Side-chain variants of a nanobody designed against ribosomal protein bL21

The target was large ribosomal subunit protein bL21 from Actinomycetota: MYAVIATGGKQVRVAEGQQVHVELLGLEQGASVDFTPVLVVDGDTVLATPTQLAGSKVSGRIVGSAAGPKINGFTYKRRTNQRRRYGHRQHYQVVEITSIAKG

The starting nanobody (VHH), numbered sequentially along its chain, was: EVQLVESGGGLVQPGGSLTLSCAASGFTVDEYWMAWYRQAPGKKRELVAGINPDLIKAYMDSVKGRFTISRDNAKNSVYLQMNSLRAEDTAVYYCARERRDYYDRSTEILSWGQGTLVTVSS

Predicted complex (target, then binder):
Amino acid sequence: MYAVIATGGKQVRVAEGQQVHVELLGLEQGASVDFTPVLVVDGDTVLATPTQLAGSKVSGRIVGSAAGPKINGFTYKRRTNQRRRYGHRQHYQVVEITSIAKG
Amino acid sequence: EVQLVESGGGLVQPGGSLTLSCAASGFTVDEYWMAWYRQAPGKKRELVAGINPDLIKAYMDSVKGRFTISRDNAKNSVYLQMNSLRAEDTAVYYCARERRDYYDRSTEILSWGQGTLVTVSS
């Protein structure tokens, strides 16, 4: 069984035990995260409409953090404007998927 | 002008339930991280739950399975359903509008509500 979730402007396929990178959530490791799936696939069964997906939930917990590739340039914006040469990286939290429940 | 107005606090016995509401004006709640914080007497204000535009919901450990954050875009409101309340949930609860910045790992609180008191007592 797997689900598709929306995060960070992307759709991501997930299964139980899989880790996904999500935008920063502001909570510490161990915190619970719920996603609303846009698709659930369980063998030959596909839940794809809002009625079919009603009550479905993808649950996880924060297990760590990660950084993406370095991005040249600043900062994107704070205009602190030092001559930082940069290596700004986009930061994520890592969520382990603990369950996928059909509604 | 941006406003956040909380309501729904009150006195409740342990094991009871309350629903907190946060009515927003001056912006649309589905464009921001919206969050509930709480502050007990003598304690730091702490993040309880948040919801983002993609309906990702995150909860502190101690409220997992008991509290549910939700959003009603038509009423421009955010809610916190609190079930199985305990004495340690006693606090003033604040609604907040936030900006998160992936690149400098910061959270900026753009707006706070005035708070609503929840008291859980026998």

All structures were computer models, and every effect on binding was predicted from those models rather than measured.

The first variant changed Arg105 to Gly in the binder's CDR3, where the arginine had rested against target Leu24 and His91. The calculation was indifferent to the swap, and the starting design remained the parent sequence, the best so far and the basis for the next variant. Glycine only grazed Leu24, suggesting that the arginine's contacts brought little net benefit.

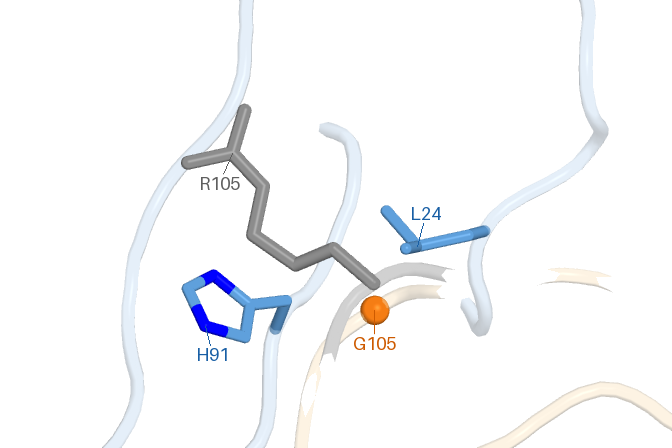
Binder Arg105 to Gly, with the old side chain in gray, the new residue in orange, and target Leu24 and His91 in blue. Only one of the repeated predictions is pictured each time, with dashes for its possible hydrogen bonds; the text counts only contacts that most of the models share.

Also in CDR3, Tyr103 to Met replaced a ring that lay against target Ile71, Arg89 and Gln90. This variant was neither favored nor disfavored, and it was not kept. Methionine settled against target His88 instead, so one large side chain could apparently stand in for another here.

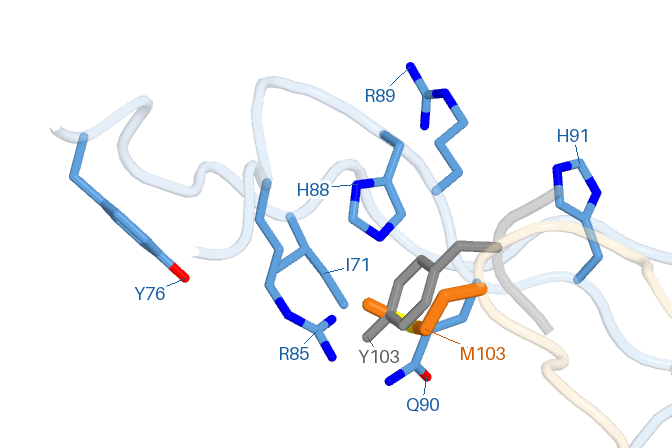
Binder Tyr103 to Met among target residues including Ile71, His88, Arg89 and Gln90.

Ile56 to Thr in CDR2 was paired with Arg105 to His. The isoleucine had touched target Thr7 and Phe35, and the arginine target Leu24 and His91. The pair came out about level with the parent sequence, which was retained. Threonine kept only the Phe35 contact, while histidine kept both of the arginine's partners, perhaps preserving enough packing to make little difference.

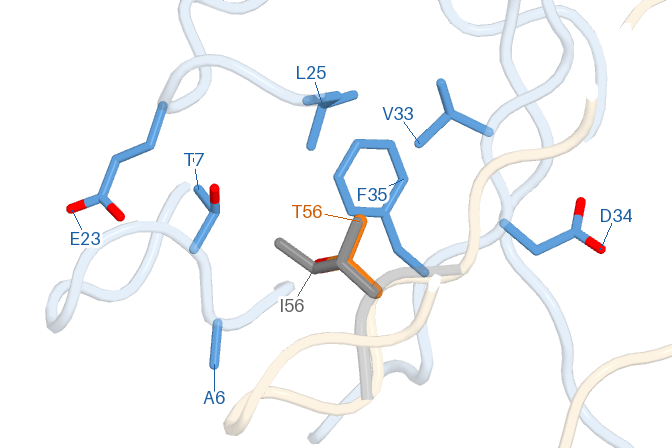
Binder Ile56 to Thr near target Thr7, Phe35 and their neighbors.

Asp54 to Glu lengthened an acidic CDR2 side chain that had only brushed the target from Ala6 to Gly9. The calculation favored the swap, and it entered the parent sequence. Glutamate lay against target Thr7 and hydrogen-bonded to the backbone of loop residues Gly8 and Gly9. The extra methylene probably brought the carboxylate within reach of backbone amides, which glycines leave unusually accessible.

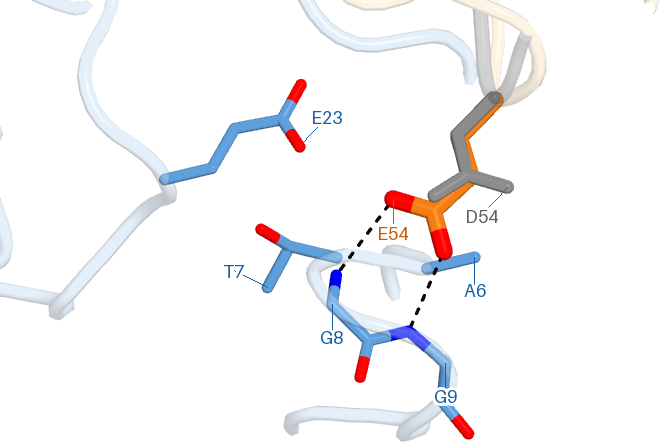
Binder Asp54 to Glu beside target Ala6, Thr7, Gly8, Gly9 and Glu23.

Glu54 to Gln then put a neutral amide in place of the carboxylate bonded to that glycine loop. The variant was disfavored, so glutamate stayed. Glutamine lost the hydrogen bonds and made only faint contact with target Ala6. Because the two side chains are nearly the same length, the loop seemed to require the charged acceptor as well as the reach.

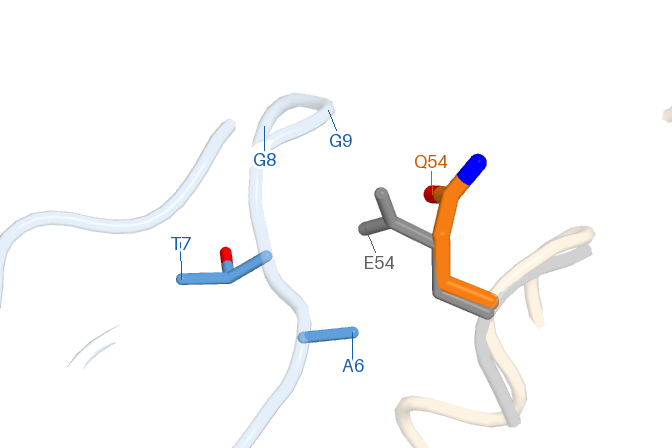
Binder Glu54 to Gln beside target Ala6 through Gly9.

Tyr59 to Gln altered a CDR2 residue whose backbone was hydrogen-bonded to that of Ser32, in a target strand. The calculation disfavored it, and tyrosine was retained. Glutamine preserved the bond and even added packing against Ser32, so the contacts did not explain the result.

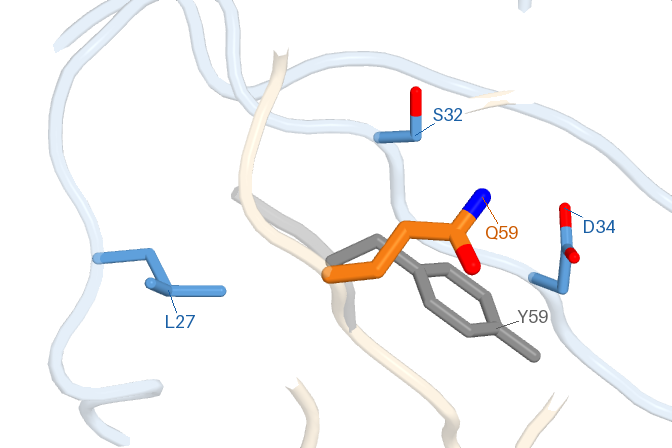
Binder Tyr59 to Gln with target Leu27, Ser32 and Asp34.

Leu55 to Gly removed a CDR2 side chain in light contact with target Asp34, Phe35 and Thr36. This swap was disfavored and dropped. Only a glancing contact with Asp34 survived. Besides covering less surface, glycine may have loosened the binder's backbone next to Glu54.

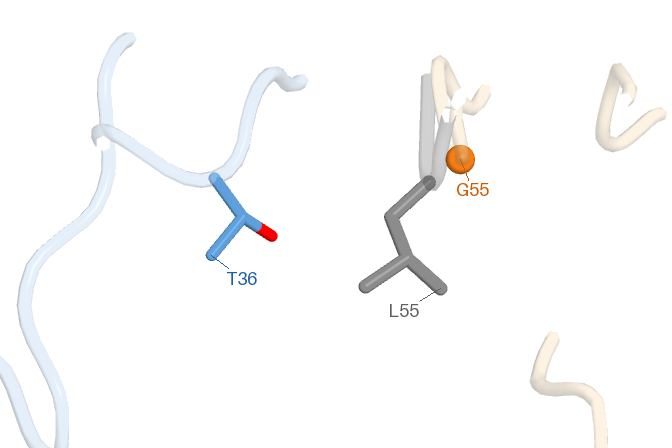
Binder Leu55 to Gly next to target Thr36.

Glu54 to Arg reversed the charge of the residue that touched target Thr7 and bonded to Gly8 and Gly9. The calculation favored the parent sequence over this variant. Arginine left the loop and formed a salt bridge with target Glu23. It cannot accept hydrogen bonds from backbone amides through its side chain, and the new ion pair apparently did not make up for their loss.

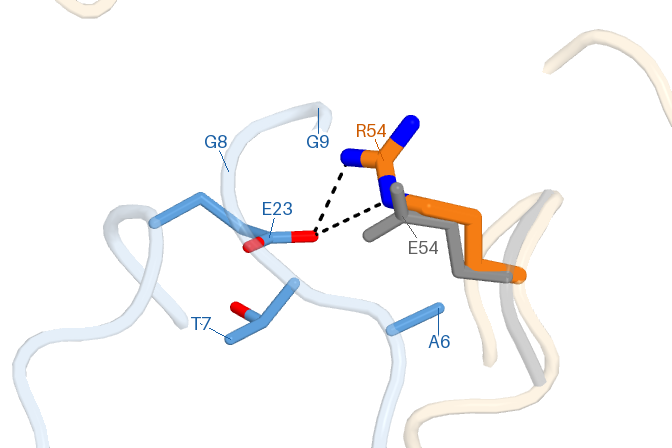
Binder Glu54 to Arg with target Ala6 through Gly9 and Glu23.

Arg105 to Gly was repeated with Glu54 in place, the arginine still lying against target Leu24 and His91. The prediction was essentially unchanged, and arginine stayed in the parent sequence. As before, glycine merely skimmed Leu24, and the lost packing seemed dispensable.

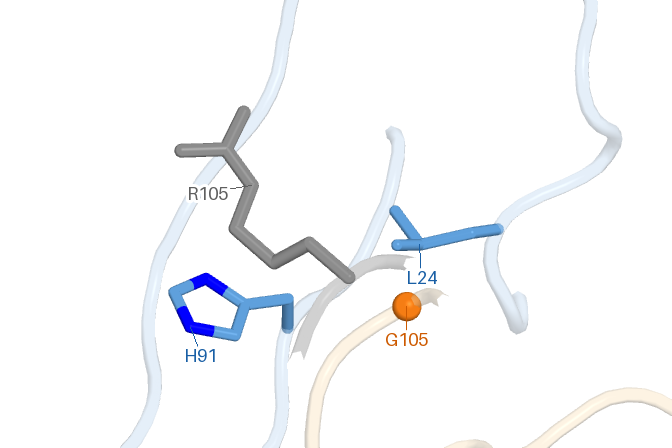
Binder Arg105 to Gly near target Leu24 and His91.

Two CDR3 swaps came together in the next variant, Tyr102 to Glu and Thr107 to Ile. The tyrosine had contacted target Glu23 and Leu24, hydrogen-bonded to Glu23, and paired its backbone with that of His91, whereas the threonine had no consistent partner on the target. The calculation favored the combination, and both swaps were carried forward. Glu102 kept the His91 bond and gained packing and a hydrogen bond with target Gln90, although it sat against the like-charged Glu23. Ile107 lightly touched target Gly26. The Gln90 bond or the added nonpolar surface might have helped, but neither swap was tested alone.

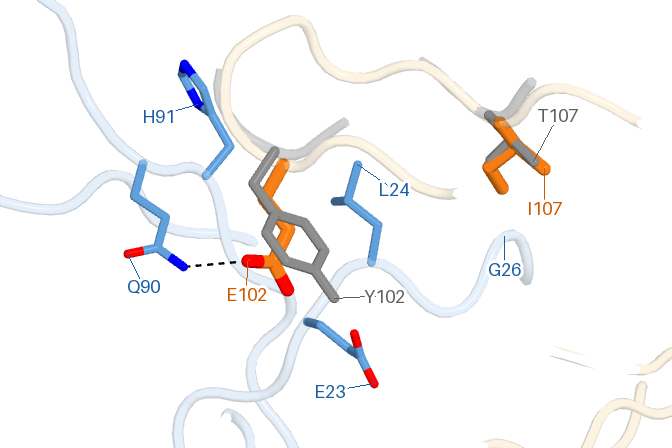
Binder Tyr102 to Glu and Thr107 to Ile with target Glu23, Leu24, Gly26, Gln90 and His91.

Glu102 to Asp shortened the acid that lay between target Glu23 and Gln90. The calculation showed no clear preference, and glutamate was kept. Aspartate reproduced the same contacts and added a hydrogen bond to the backbone of target Leu24. Unlike binder position 54, this site appeared to accept an acid of either length.

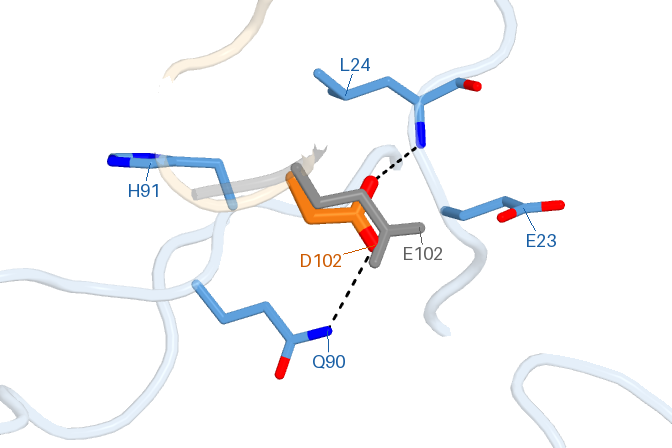
Binder Glu102 to Asp with target Glu23, Leu24, Gln90 and His91.

Glu54 to Thr placed a short, branched residue where glutamate had engaged target Thr7, Gly8 and Gly9 while lying near Glu23. The swap was disfavored and set aside. Threonine managed only a slight contact with target Ala6. Any relief of repulsion from Glu23 was probably outweighed by losing the bonds to the loop.

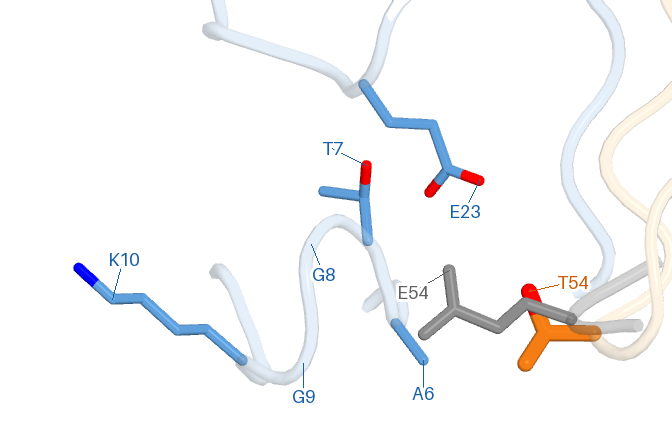
Binder Glu54 to Thr with target Ala6 through Lys10 and Glu23.

Arg105 to Gly was next made in the parent sequence carrying Glu102 and Ile107, where the arginine again leaned on target Leu24 and His91. Here the swap was favored by the calculation and was adopted. Glycine itself only grazed target Leu24 and Gln90, but CDR3 rearranged around it. The backbone bond to His91 passed from binder Glu102 to Asp104, binder Ile107 moved against Leu24, and binder Tyr103 came away from Gln90. Glycine plausibly gave the loop the room and flexibility to seat the isoleucine, which would explain why the same swap had made little difference with threonine at 107.

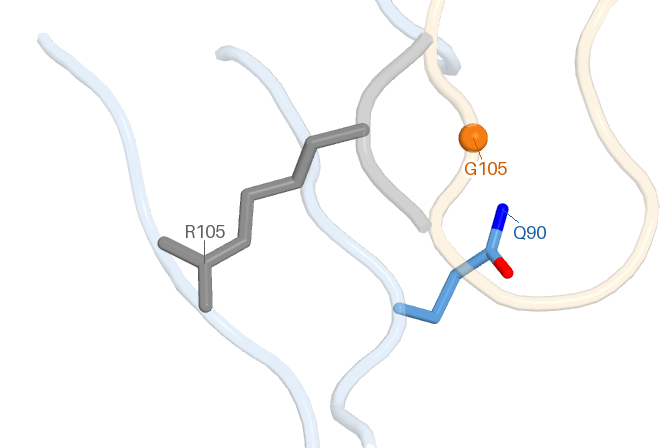
Binder Arg105 to Gly near target Gln90, with the old binder superposed on the new pose.

Glu102 to Arg inverted the charge of a residue that by now made only marginal contact with target Gln90. The calculation strongly disfavored it, and the parent sequence stood. Arginine pressed against Gln90 and took the backbone bond to target His91 back from binder Asp104. Binder Tyr103 reached target Ile71, while binder Ile107 lost target Leu24. The penalty may therefore have come from undoing the new CDR3 arrangement more than from any local contact.

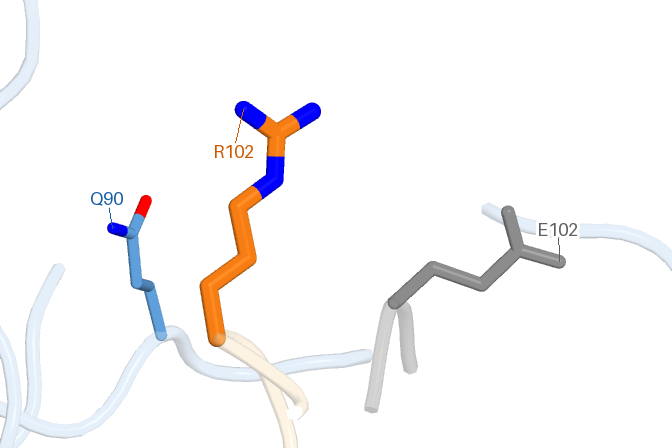
Binder Glu102 to Arg near target Gln90, with the old binder superposed on the new pose.

Trp33 to Arg in CDR1 was combined with Ala58 to Phe in CDR2. Both old residues had contacted target Leu25, and the tryptophan also lay against target Glu23 and hydrogen-bonded to it. This variant was heavily disfavored and was discarded. Arg33 touched Leu25 and bonded to its backbone but did not engage Glu23, and Phe58 spanned target Leu25 and Leu27. Binder Arg100 traded its bond to the target Leu24 backbone for a salt bridge with Glu23, while binder Leu47 and Glu54 lost contact with target Gly26 and Ala6, respectively. Loss of the indole, crowding by the phenyl ring, or both could have disturbed the fit.

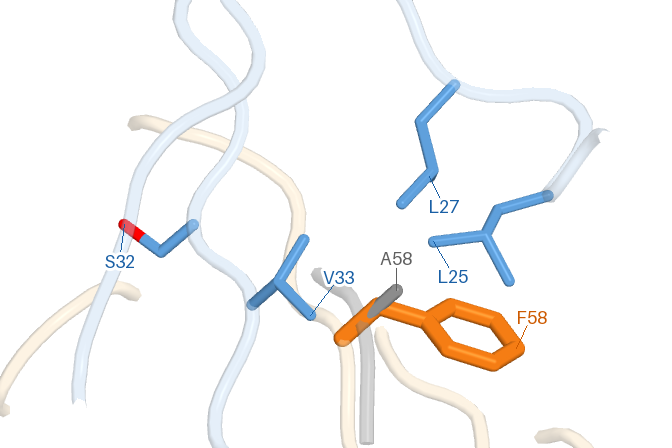
Binder Ala58 to Phe with target Leu25, Leu27, Ser32 and Val33.

Asn52 to His exchanged a CDR2 residue that was hydrogen-bonded to target Glu23. The calculation disfavored the swap, leaving asparagine in place. Histidine also bonded to Glu23, so the contacts offered no explanation, although the larger ring may have been harder to accommodate.

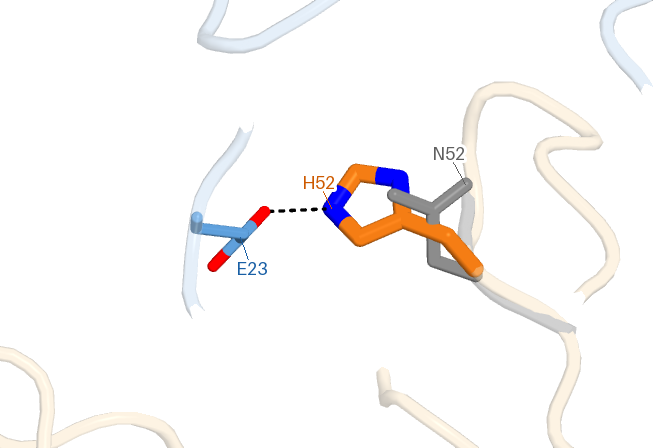
Binder Asn52 to His facing target Glu23.

Lys57 to Asn in CDR2 and Asp104 to Ser in CDR3 altered two residues that paired backbone to backbone with the target, at Asp34 and His91 respectively. The double swap was disfavored, and neither change was kept. Asn57 held its bond, but Ser104 was left only brushing His91. Binder Tyr103 also lost its backbone hydrogen bond to target His88, while binder Arg100 gained contact with target Leu24. A looser CDR3 was a plausible cause, though removing a positive charge near Asp34 could also have contributed.

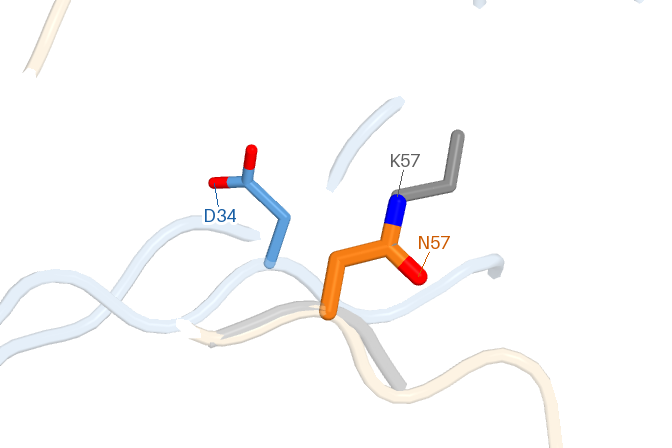
Binder Lys57 to Asn alongside target Asp34.

Glu54 to His put a ring in place of the acid that lay along target Ala6 and Thr7 and bonded to Gly8 and Gly9. It was strongly disfavored by the calculation, and glutamate remained. Histidine found no lasting contact with the target. In addition, binder Trp33 lost its hold on target Glu23, and binder Asp104 its bond to target His91, suggesting that Glu54 helped to position the wider interface.

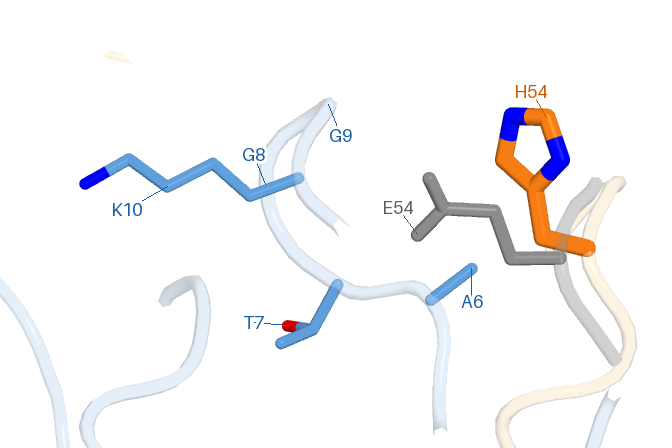
Binder Glu54 to His with target Ala6 through Lys10.

Ser106 to Val changed a CDR3 residue in slight contact with target Leu24. The calculation disfavored this variant, and serine was retained. Valine touched Leu24 just as lightly, but the backbone bond to target His91 reverted from binder Asp104 to Glu102. Binder Tyr103 lost its bond to target His88 and returned to Gln90. A branched residue beside Gly105 may have pushed the loop back toward its earlier shape.

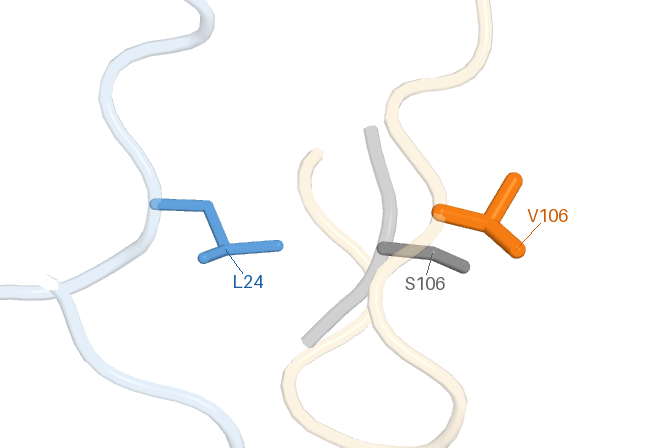
Binder Ser106 to Val beside target Leu24.

The best design overall carried Asp54 to Glu, Tyr102 to Glu, Arg105 to Gly and Thr107 to Ile. It was strongly favored over the starting design, and its interface was predicted with confidence. Its sequence was: EVQLVESGGGLVQPGGSLTLSCAASGFTVDEYWMAWYRQAPGKKRELVAGINPELIKAYMDSVKGRFTISRDNAKNSVYLQMNSLRAEDTAVYYCARERRDEYDGSIEILSWGQGTLVTVSS

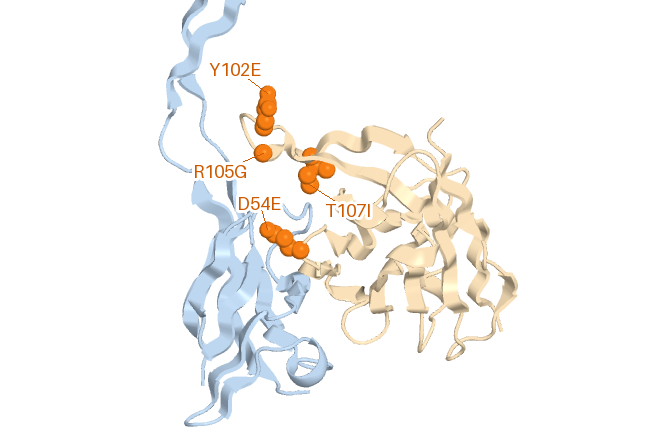
The whole final complex, with the target in pale blue, the binder in pale orange, and side chains that differ from the start as orange spheres.

Taken together, the predictions most clearly favored glutamate at binder position 54, long enough to bring a carboxylate to the backbone of target Gly8 and Gly9. Aspartate, glutamine, threonine, arginine and histidine all fared worse. Nearby, binder positions 57 and 59 paired with the backbone of target Asp34 and Ser32, with tyrosine preferred to glutamine at 59 and leucine to glycine at 55. Around target Glu23 and Leu25, the favored binder had a compact hydrogen-bond donor in Asn52, a broad aromatic in Trp33 and a small residue in Ala58, although the last two were only changed together. Binder Leu47, Lys64 and Arg100 also contacted the target but were never varied.

In CDR3, the predictions favored an acid at 102, glycine at 105, serine at 106 and nonpolar isoleucine at 107, a combination that set Ile107 against target Leu24 and paired binder Asp104 with target His91. Binder positions 56 and 103 appeared more tolerant, on the evidence of one early variant each. The calculations argued against replacing Glu54, placing arginine at 102, histidine at 52 or valine at 106, and combining Arg33 with Phe58 or Asn57 with Ser104. An added contact was not enough to improve predicted binding when it came at the expense of the glycine-loop bonds or the favored shape of CDR3.